# Mutating a nanobody against a Bacteroidota sorting-domain protein

The target was a secretion system C-terminal sorting domain-containing protein from Bacteroidota.

Target sequence: MKLLYKIFLLAMLPLGFMVQDVKAQNVEQQRTLSTSDKKMIAYPIPANSAVYFKISVALRNEAKTVELVNVIGKTVAIQNINADGNDIVFGGLNQLPEGIYIGVMKNTEGKIIQTTKLMIQH

Starting nanobody, numbered sequentially rather than by an antibody scheme: QVQLVETGGGLVQAGGSLRLSCATSGFISDNDSVGWYRQAPGKERELVASIILLDTIYYADSVKGRFTISRDNAKNTISLEMNSLKPDDTAVYYCNIKDLGPSRSDNWGQGTQVTVSS

Computed backbone of the complex, before any changes:
Amino acid sequence: MKLLYKIFLLAMLPLGFMVQDVKAQNVEQQRTLSTSDKKMIAYPIPANSAVYFKISVALRNEAKTVELVNVIGKTVAIQNINADGNDIVFGGLNQLPEGIYIGVMKNTEGKIIQTTKLMIQH
Amino acid sequence: QVQLVETGGGLVQAGGSLRLSCATSGFISDNDSVGWYRQAPGKERELVASIILLDTIYYADSVKGRFTISRDNAKNTISLEMNSLKPDDTAVYYCNIKDLGPSRSDNWGQGTQVTVSS
């Protein structure tokens, strides 16, 4: 009883501050992540035979296509972004030269809204 | 119609330096791919260096560490700094701008001669 009371008093004061600080940080972290969650991520890097693009939920509402672009600025592959939420996949990459590529996301008007760099190695 | 004009070519001794500049009549945007290509007599045109969109930079292996591509969108210019020049760098150098957005334009300059004497 006395030890539990002293532990609760000391623990509630530090834990109360730590819990409030953690909640405030978590809410601010979640807001920061939510406001910066408009991104497209390519994996794996380097890619061998296939590359996947994970697209945030916020981007899927305005995005239409992802293009693979090579170092001379030529589009070598295009995929439509479906409403099903699955990652976008480009297969058959072993037929492309090794090197740097860019995933280019476009909206319905053809405007570029996101890009991500990737490397193809076989 | 966008016009591209290369300047800064000429004759230089091996080991020397040149700076090529490409002036454009239109704006260079963050949606563009810009590049320098070269073509030696009897050879196909080859990519030397490019900036794809804002920040993806490529160099051909033969020029890595010697050449530097840059762009200045406010001045509508693309540059190629060429150091430690070799006779094998002798070619006509062309600048290129491709719009990767909706217009899909692809514009080339008329080229500038670079000659590196041994």
């Amino acid at each position: 009883m006395k030890l539990l009371y002293k532990i609760f008093l000391l623990a509630m004061l530090p834990l109360g501050f730590m819990v409030q600080d953690v909640k405030a940080q978590n809410v601010e972290q979640q807001r920061t992540l939510s406001t910066s969650d408009k991104k497209m991520i390519a994996y794996p890097i380097p890619a061998n035979s296939a590359v996947y693009f994970k697209i945030s939920v916020a981007l899927r509402n305005e995005a239409k296509t992802v293009e693979l672009v090579n170092v001379i600025g030529k589009t070598v592959a295009i995929q439509n972004i479906n409403a099903d939420g699955n990652d976008i996949v480009f297969g058959g990459l072993n037929q492309l030269p090794e090197g740097i590529y860019i995933g280019v996301m476009k909206n319905t008007e053809g405007k570029i809204i996101q890009t991500t760099k990737l490397m193809i190695q076989h | 119609q966008v016009q591209l004009v290369e300047t800064g070519g000429g004759l230089v001794q091996a080991g020397g330096s040149l700076r090529l500049s490409c002036a454009t009549s239109g704006f260079i945007s963050d949606n563009d791919s810009v590049g320098w290509y070269r073509q030696a007599p009897g050879k196909e045109r080859e990519l030397v260096a490019s900036i794809i969109l804002l920040d993806t930079i490529y160099y051909a292996d033969s020029v890595k560490g010697r050449f530097t591509i840059s762009r200045d969108n406010a001045k509508n210019t693309i540059s190629l700094e060429m150091n430690s020049l070799k006779p094998d760098d002798t070619a006509v150098y062309y600048c290129n701008i491709k719009d990767l957005g909706p217009s899909r334009s692809d514009n080339w300059g008329q080229g500038t001669q670079v000659t590196v004497s041994s």

All structures and binding effects described here were predicted by computation, not measured.

## CDR2 and the neighboring loops

The first mutant combined S50L, T56L, Y58I and P102H and was computed to be strongly unfavorable. In the parent sequence, CDR2 residue S50 hydrogen-bonded to the backbone of target V71, a bond that leucine's side chain cannot make. Binder Y58 also rested on V71, T56 on target I102 and K117, and CDR3's P102 on target G110 and K111. The mutant could not be placed reliably, so its contacts were unknown.

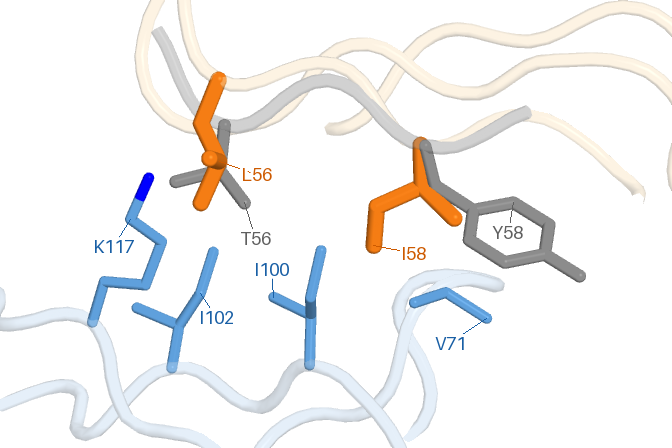
T56L and Y58I overlaid on the parent pose near target V71, I100, I102 and K117, with old side chains gray, new ones orange and target residues blue. Here and below, any dashes link polar atoms that lie close in one sampled model; the description keeps to bonds found in a majority of the models.

Next, N31F, L100R and G101N were also computed to be highly unfavorable. CDR1's N31 had leaned on target I112, while CDR3's L100 lay against target G73 and G101 grazed target K106, G110 and I112. No dependable pose emerged, perhaps because the larger side chains crowded this surface.

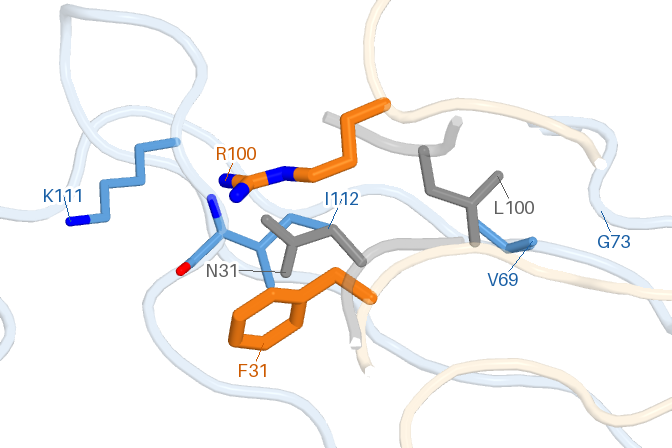
L100R and N31F overlaid on the parent pose near target V69, G73, K111 and I112.

A large unfavorable effect was computed for I52L, L53W, Y58F and P102L together. Binder I52 had covered target V71 and I102, and L53 had met target I102 and T115. Tryptophan may have been too bulky there, but the uncertain pose left this a guess.

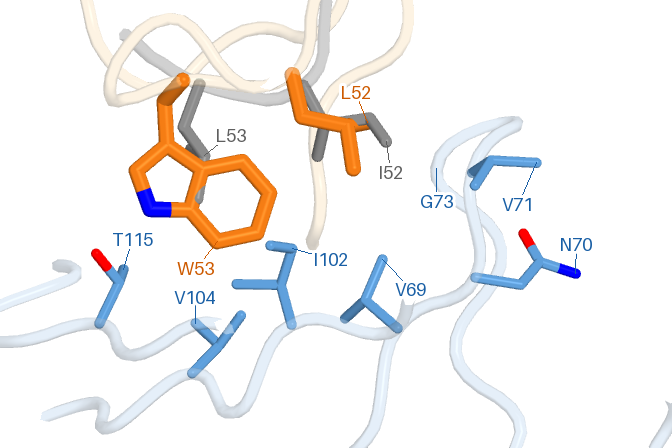
L53W and I52L near target V71, I102, V104 and T115.

On its own, I57S was computed to be unfavorable. CDR2's I57 had only brushed target I100. Serine made no lasting contact, and binder L53 lost its packing on target I102, suggesting that isoleucine helped position the loop.

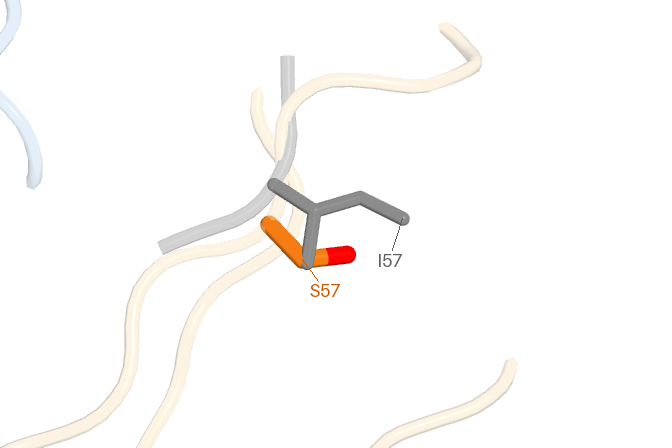
I57S, with no target residue near enough to draw.

The mutant carrying I57V, Y58F and L100Q was likewise computed to be unfavorable. Binder F58 still met target V71, and Q100 added a hydrogen bond to the backbone of target G73. However, V57 lost the light touch on target I100, and L53 traded target I102 and T115 for V104 and I112. This again hinted that I57 supported CDR2, although the other mutations could have contributed.

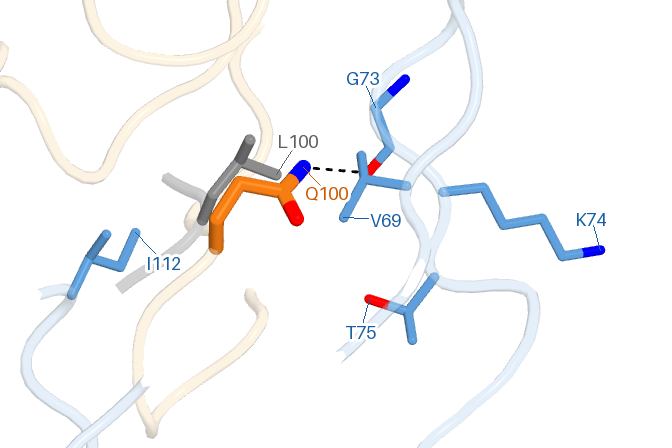
L100Q near target V69, G73, K74, T75 and I112.

## Around the target's V71–G73 loop

Combining S33E, I52L, P102S and S105A was computed to be very unfavorable. CDR1's S33 had skimmed target I72 and G73, whereas CDR3's S105 had no stable contact. Glutamate may have brought charge too close to this nonpolar patch, but there was no trustworthy pose to check.

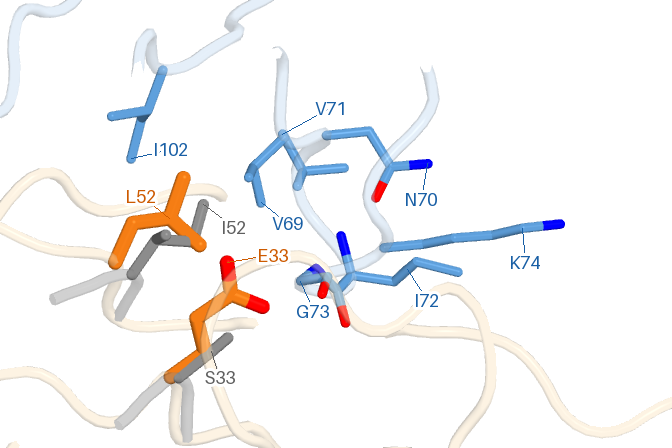
I52L and S33E overlaid on the parent pose near target V71, I72, G73 and I102.

For I52V, K98N and P102S, the computed effect was strongly unfavorable. Binder V52 still packed against target V71 and I102, and N98 exchanged lysine's packing on target G73 for a hydrogen bond to the backbone of I72. But the pose shifted, S102 made no steady contact, and binder L100 lost its backbone hydrogen bond to target K106. Proline's rigidity may have helped hold CDR3 in place.

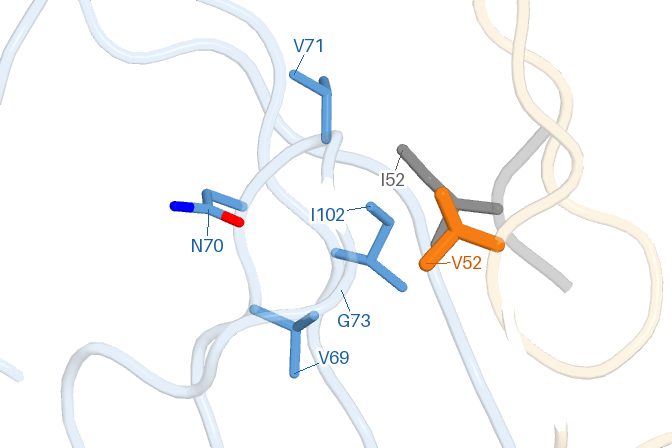
I52V near target V69, N70, V71, G73 and I102.

I52L alone was computed to be about neutral. Leucine covered target V71 and I102 as its isomer had, so this swap was unlikely to explain the earlier losses by itself. It was not retained here.

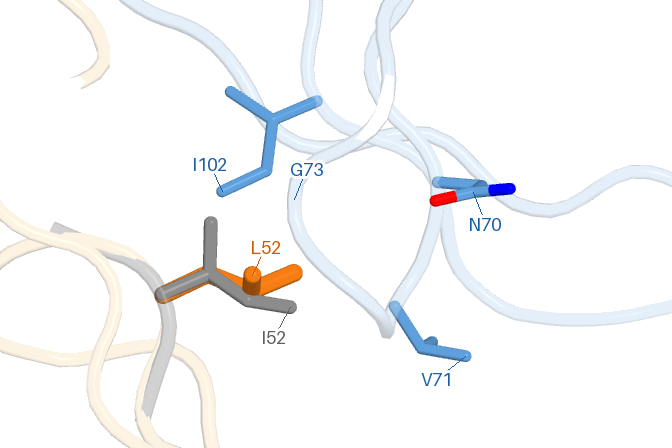
I52L near target N70, V71, G73 and I102.

## CDR1 at the edge of the interface

I28L made essentially no computed difference, leaving the starting design as the parent sequence. Neither side chain at this CDR1 position held a contact with the target.

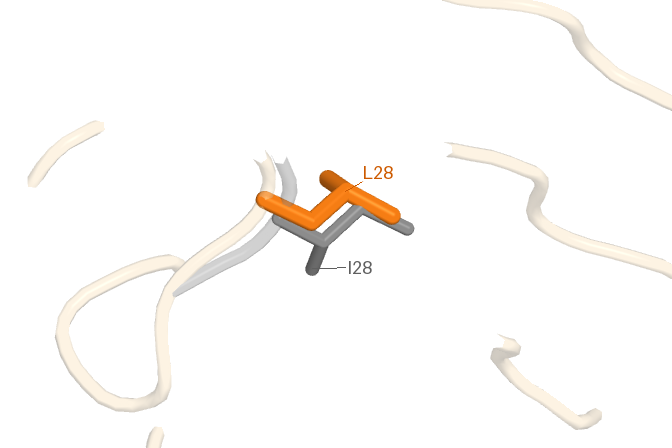
I28L, with no target residue near enough to draw.

Together, I28L, N31D and S33A were computed to be favorable, and this mutant became the parent sequence. Binder L28 stayed out of contact, D31 kept the packing on target I112, and A33 grazed target G73, while L53 lost contact with target I102. These contacts did not explain the gain. Aspartate might have complemented the target's lysines in this region, but its effect was not isolated.

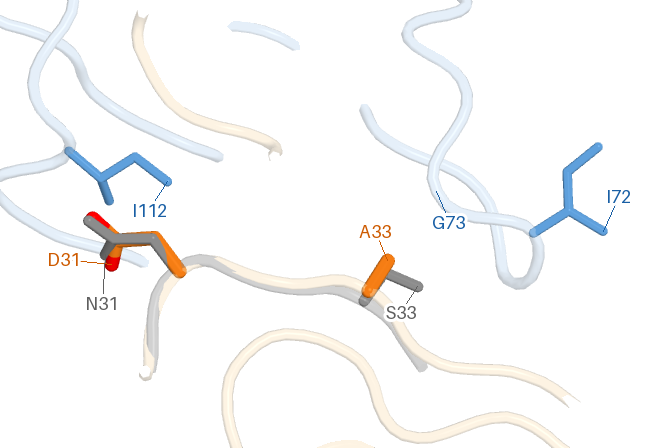
N31D and S33A near target I72, G73 and I112.

## CDR2 and CDR3 against the target's strands and loops

Against the new parent sequence, I52R, K98P, G101R and R104Q were computed to be highly unfavorable. Binder K98 had hydrogen-bonded to the backbone of target I72, and R104 had formed a salt bridge with target E67. No reliable pose was found. Arginine at 52 plausibly suited hydrophobic target V71 and I102 poorly, and proline at 98 may have distorted CDR3.

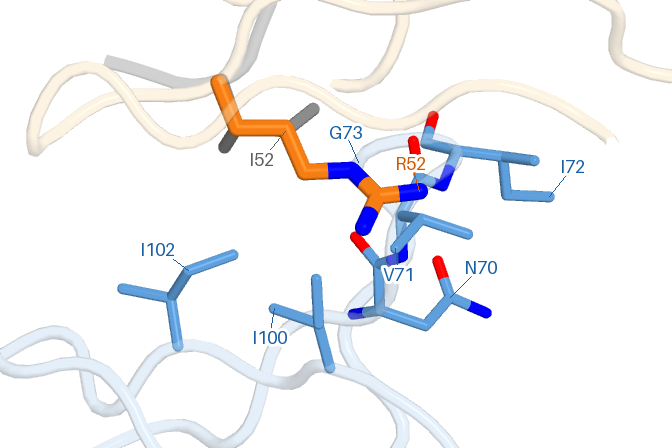
I52R overlaid on the parent pose near target V71, I72, I100 and I102.

The mutations L53Y, G101R and R104Y were also computed to be strongly unfavorable. Binder L53 had rested on target T115, and G101 had lain close to target K106, G110 and I112. Arginine at 101 could have added both bulk and repulsion from that lysine, though the mutant's placement was unresolved.

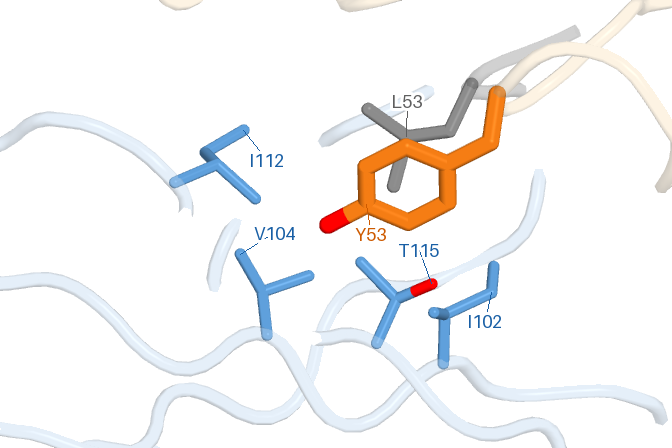
L53Y overlaid on the parent pose near target I102, V104, I112 and T115.

D32F, I52L, L53P and R104G were computed to be favorable as a set, and all were carried forward. Binder F32 made no lasting contact, L52 still covered target V71 and I102, and P53 only brushed target I102 and T115. Nearby, L54 gained packing on target T115 and T116, and T56 on target I100, so proline may have reshaped CDR2. R104G removed the salt bridge to target E67, but also a positive charge close to target K106. No single mutation could be credited.

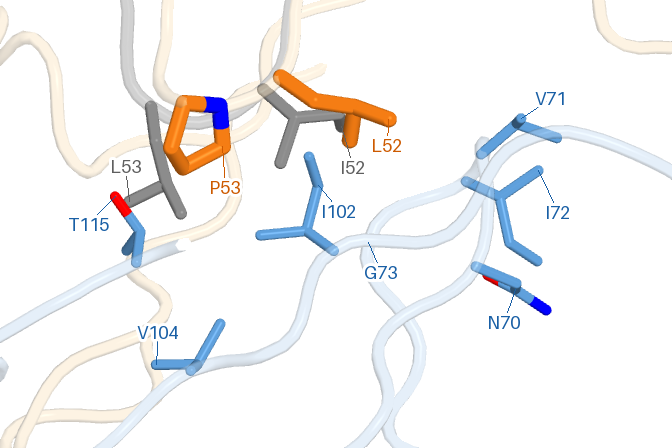
I52L and L53P near target V71, I102, V104 and T115.

Adding D31G, L54M, I57A and L100M was computed to be very unfavorable. Binder M100 preserved leucine's contacts with target V69, G73 and K106, but packing thinned at the other sites. G31 scarcely reached target I112, M54 kept target T115 while losing T116 and K117, and both A57 and T56 lost target I100. New packing between binder P53 and target I112 apparently did not compensate.

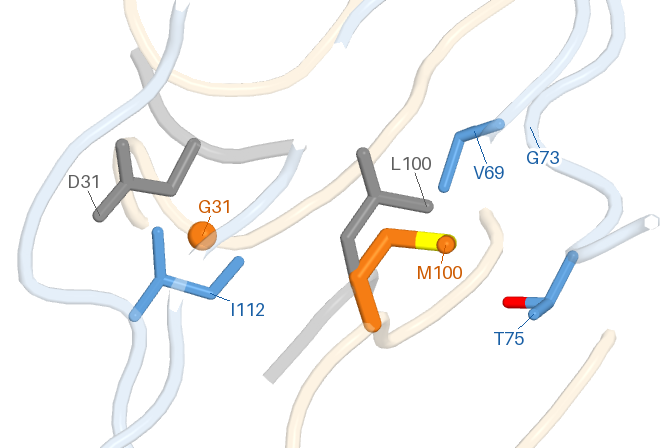
L100M and D31G near target V69, G73, T75 and I112.

With S50G, T56R, L100M and P102I, the computed outcome was strongly unfavorable. Glycine lacked the hydroxyl for bonding to the backbone of target V71, arginine placed positive charge where threonine had met target I100, I102 and K117, and isoleucine replaced the proline on target G110. Any of these could have mattered, and no convincing pose distinguished them.

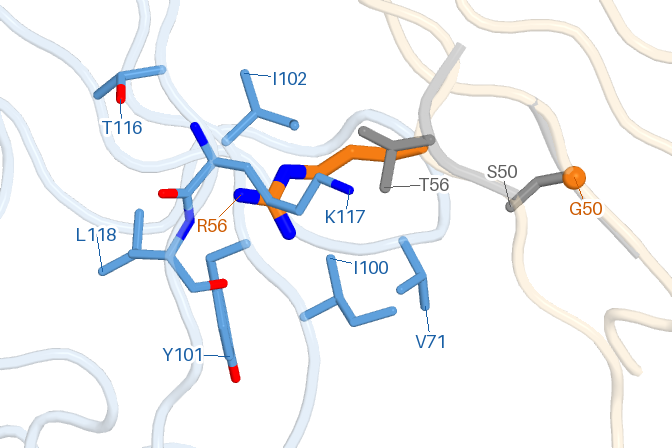
T56R and S50G overlaid on the parent pose near target V71, I100, I102 and K117.

The mutant with Y58R, K98I, L100A and G101S was computed to be highly unfavorable too. Binder Y58, K98 and L100 had together enclosed the target segment from V69 to G73. The new contacts could not be determined, but adding charge beside target V71 and shortening L100 probably disrupted that packing.

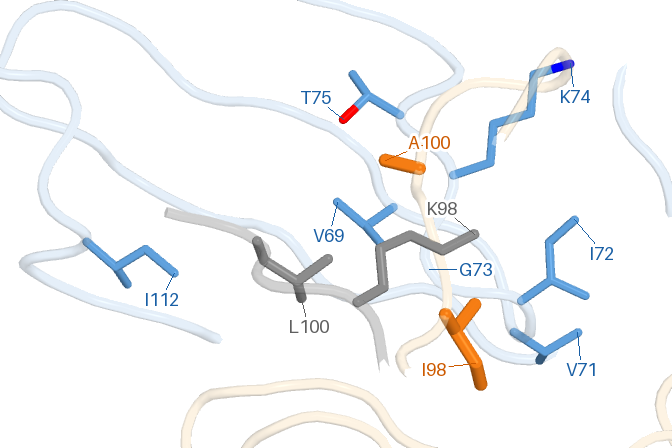
L100A and K98I overlaid on the parent pose near target V69, V71, I72 and G73.

The single mutation L54S was computed to be favorable and was kept. Leucine had lain across target T115, T116 and K117, whereas serine hydrogen-bonded to both the backbone and side chain of T115. Binder P53 also gained packing on target I102. A small hydroxyl-bearing residue seemed to suit this strand's polar groups while letting CDR2 settle closer.

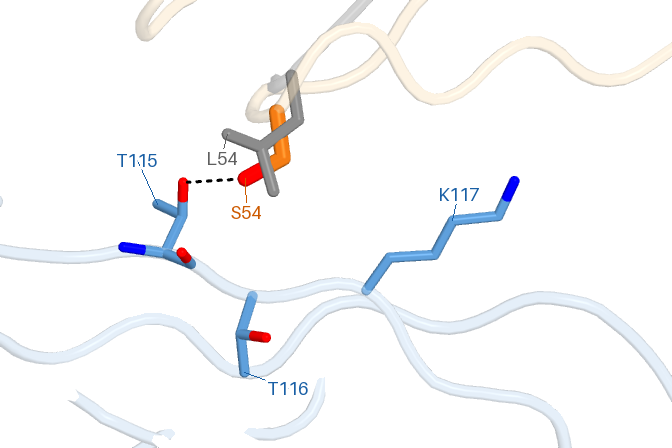
L54S near target T115, T116 and K117.

## The interface as a whole

The L54S mutant was the best design overall, computed to be far more favorable than the start, with a confidently predicted interface. It carried I28L, N31D, D32F, S33A, I52L, L53P, L54S and R104G.

Final sequence: QVQLVETGGGLVQAGGSLRLSCATSGFLSDDFAVGWYRQAPGKERELVASILPSDTIYYADSVKGRFTISRDNAKNTISLEMNSLKPDDTAVYYCNIKDLGPSGSDNWGQGTQVTVSS

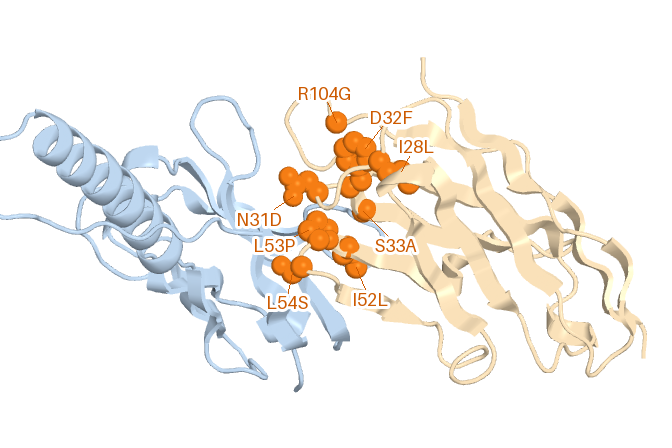
The final complex, with the target pale blue, the binder pale orange and side chains that differ from the start as orange spheres.

The predictions favored a binder that surrounded target V71 and I72 with aromatic and aliphatic side chains: framework Y37 and L47, Y58, and leucine or isoleucine at 52. Binder S50 and K98 added hydrogen bonds to that loop's backbone. Along the strands, compact P53 and T56 packed on target I102, and serine at 54 bonded to target T115, the only gain traced to a single mutation. Binder L100 held target G73 and K106, P102 lay on target G110 and K111, and D31 met target I112.

The predictions also favored keeping I57 despite its slight contact. They argued against charged side chains at binder positions 33, 52, 56 and 58, and against replacing S50, K98, L100, G101 or P102, although those warnings came only from mutants with several mutations at once.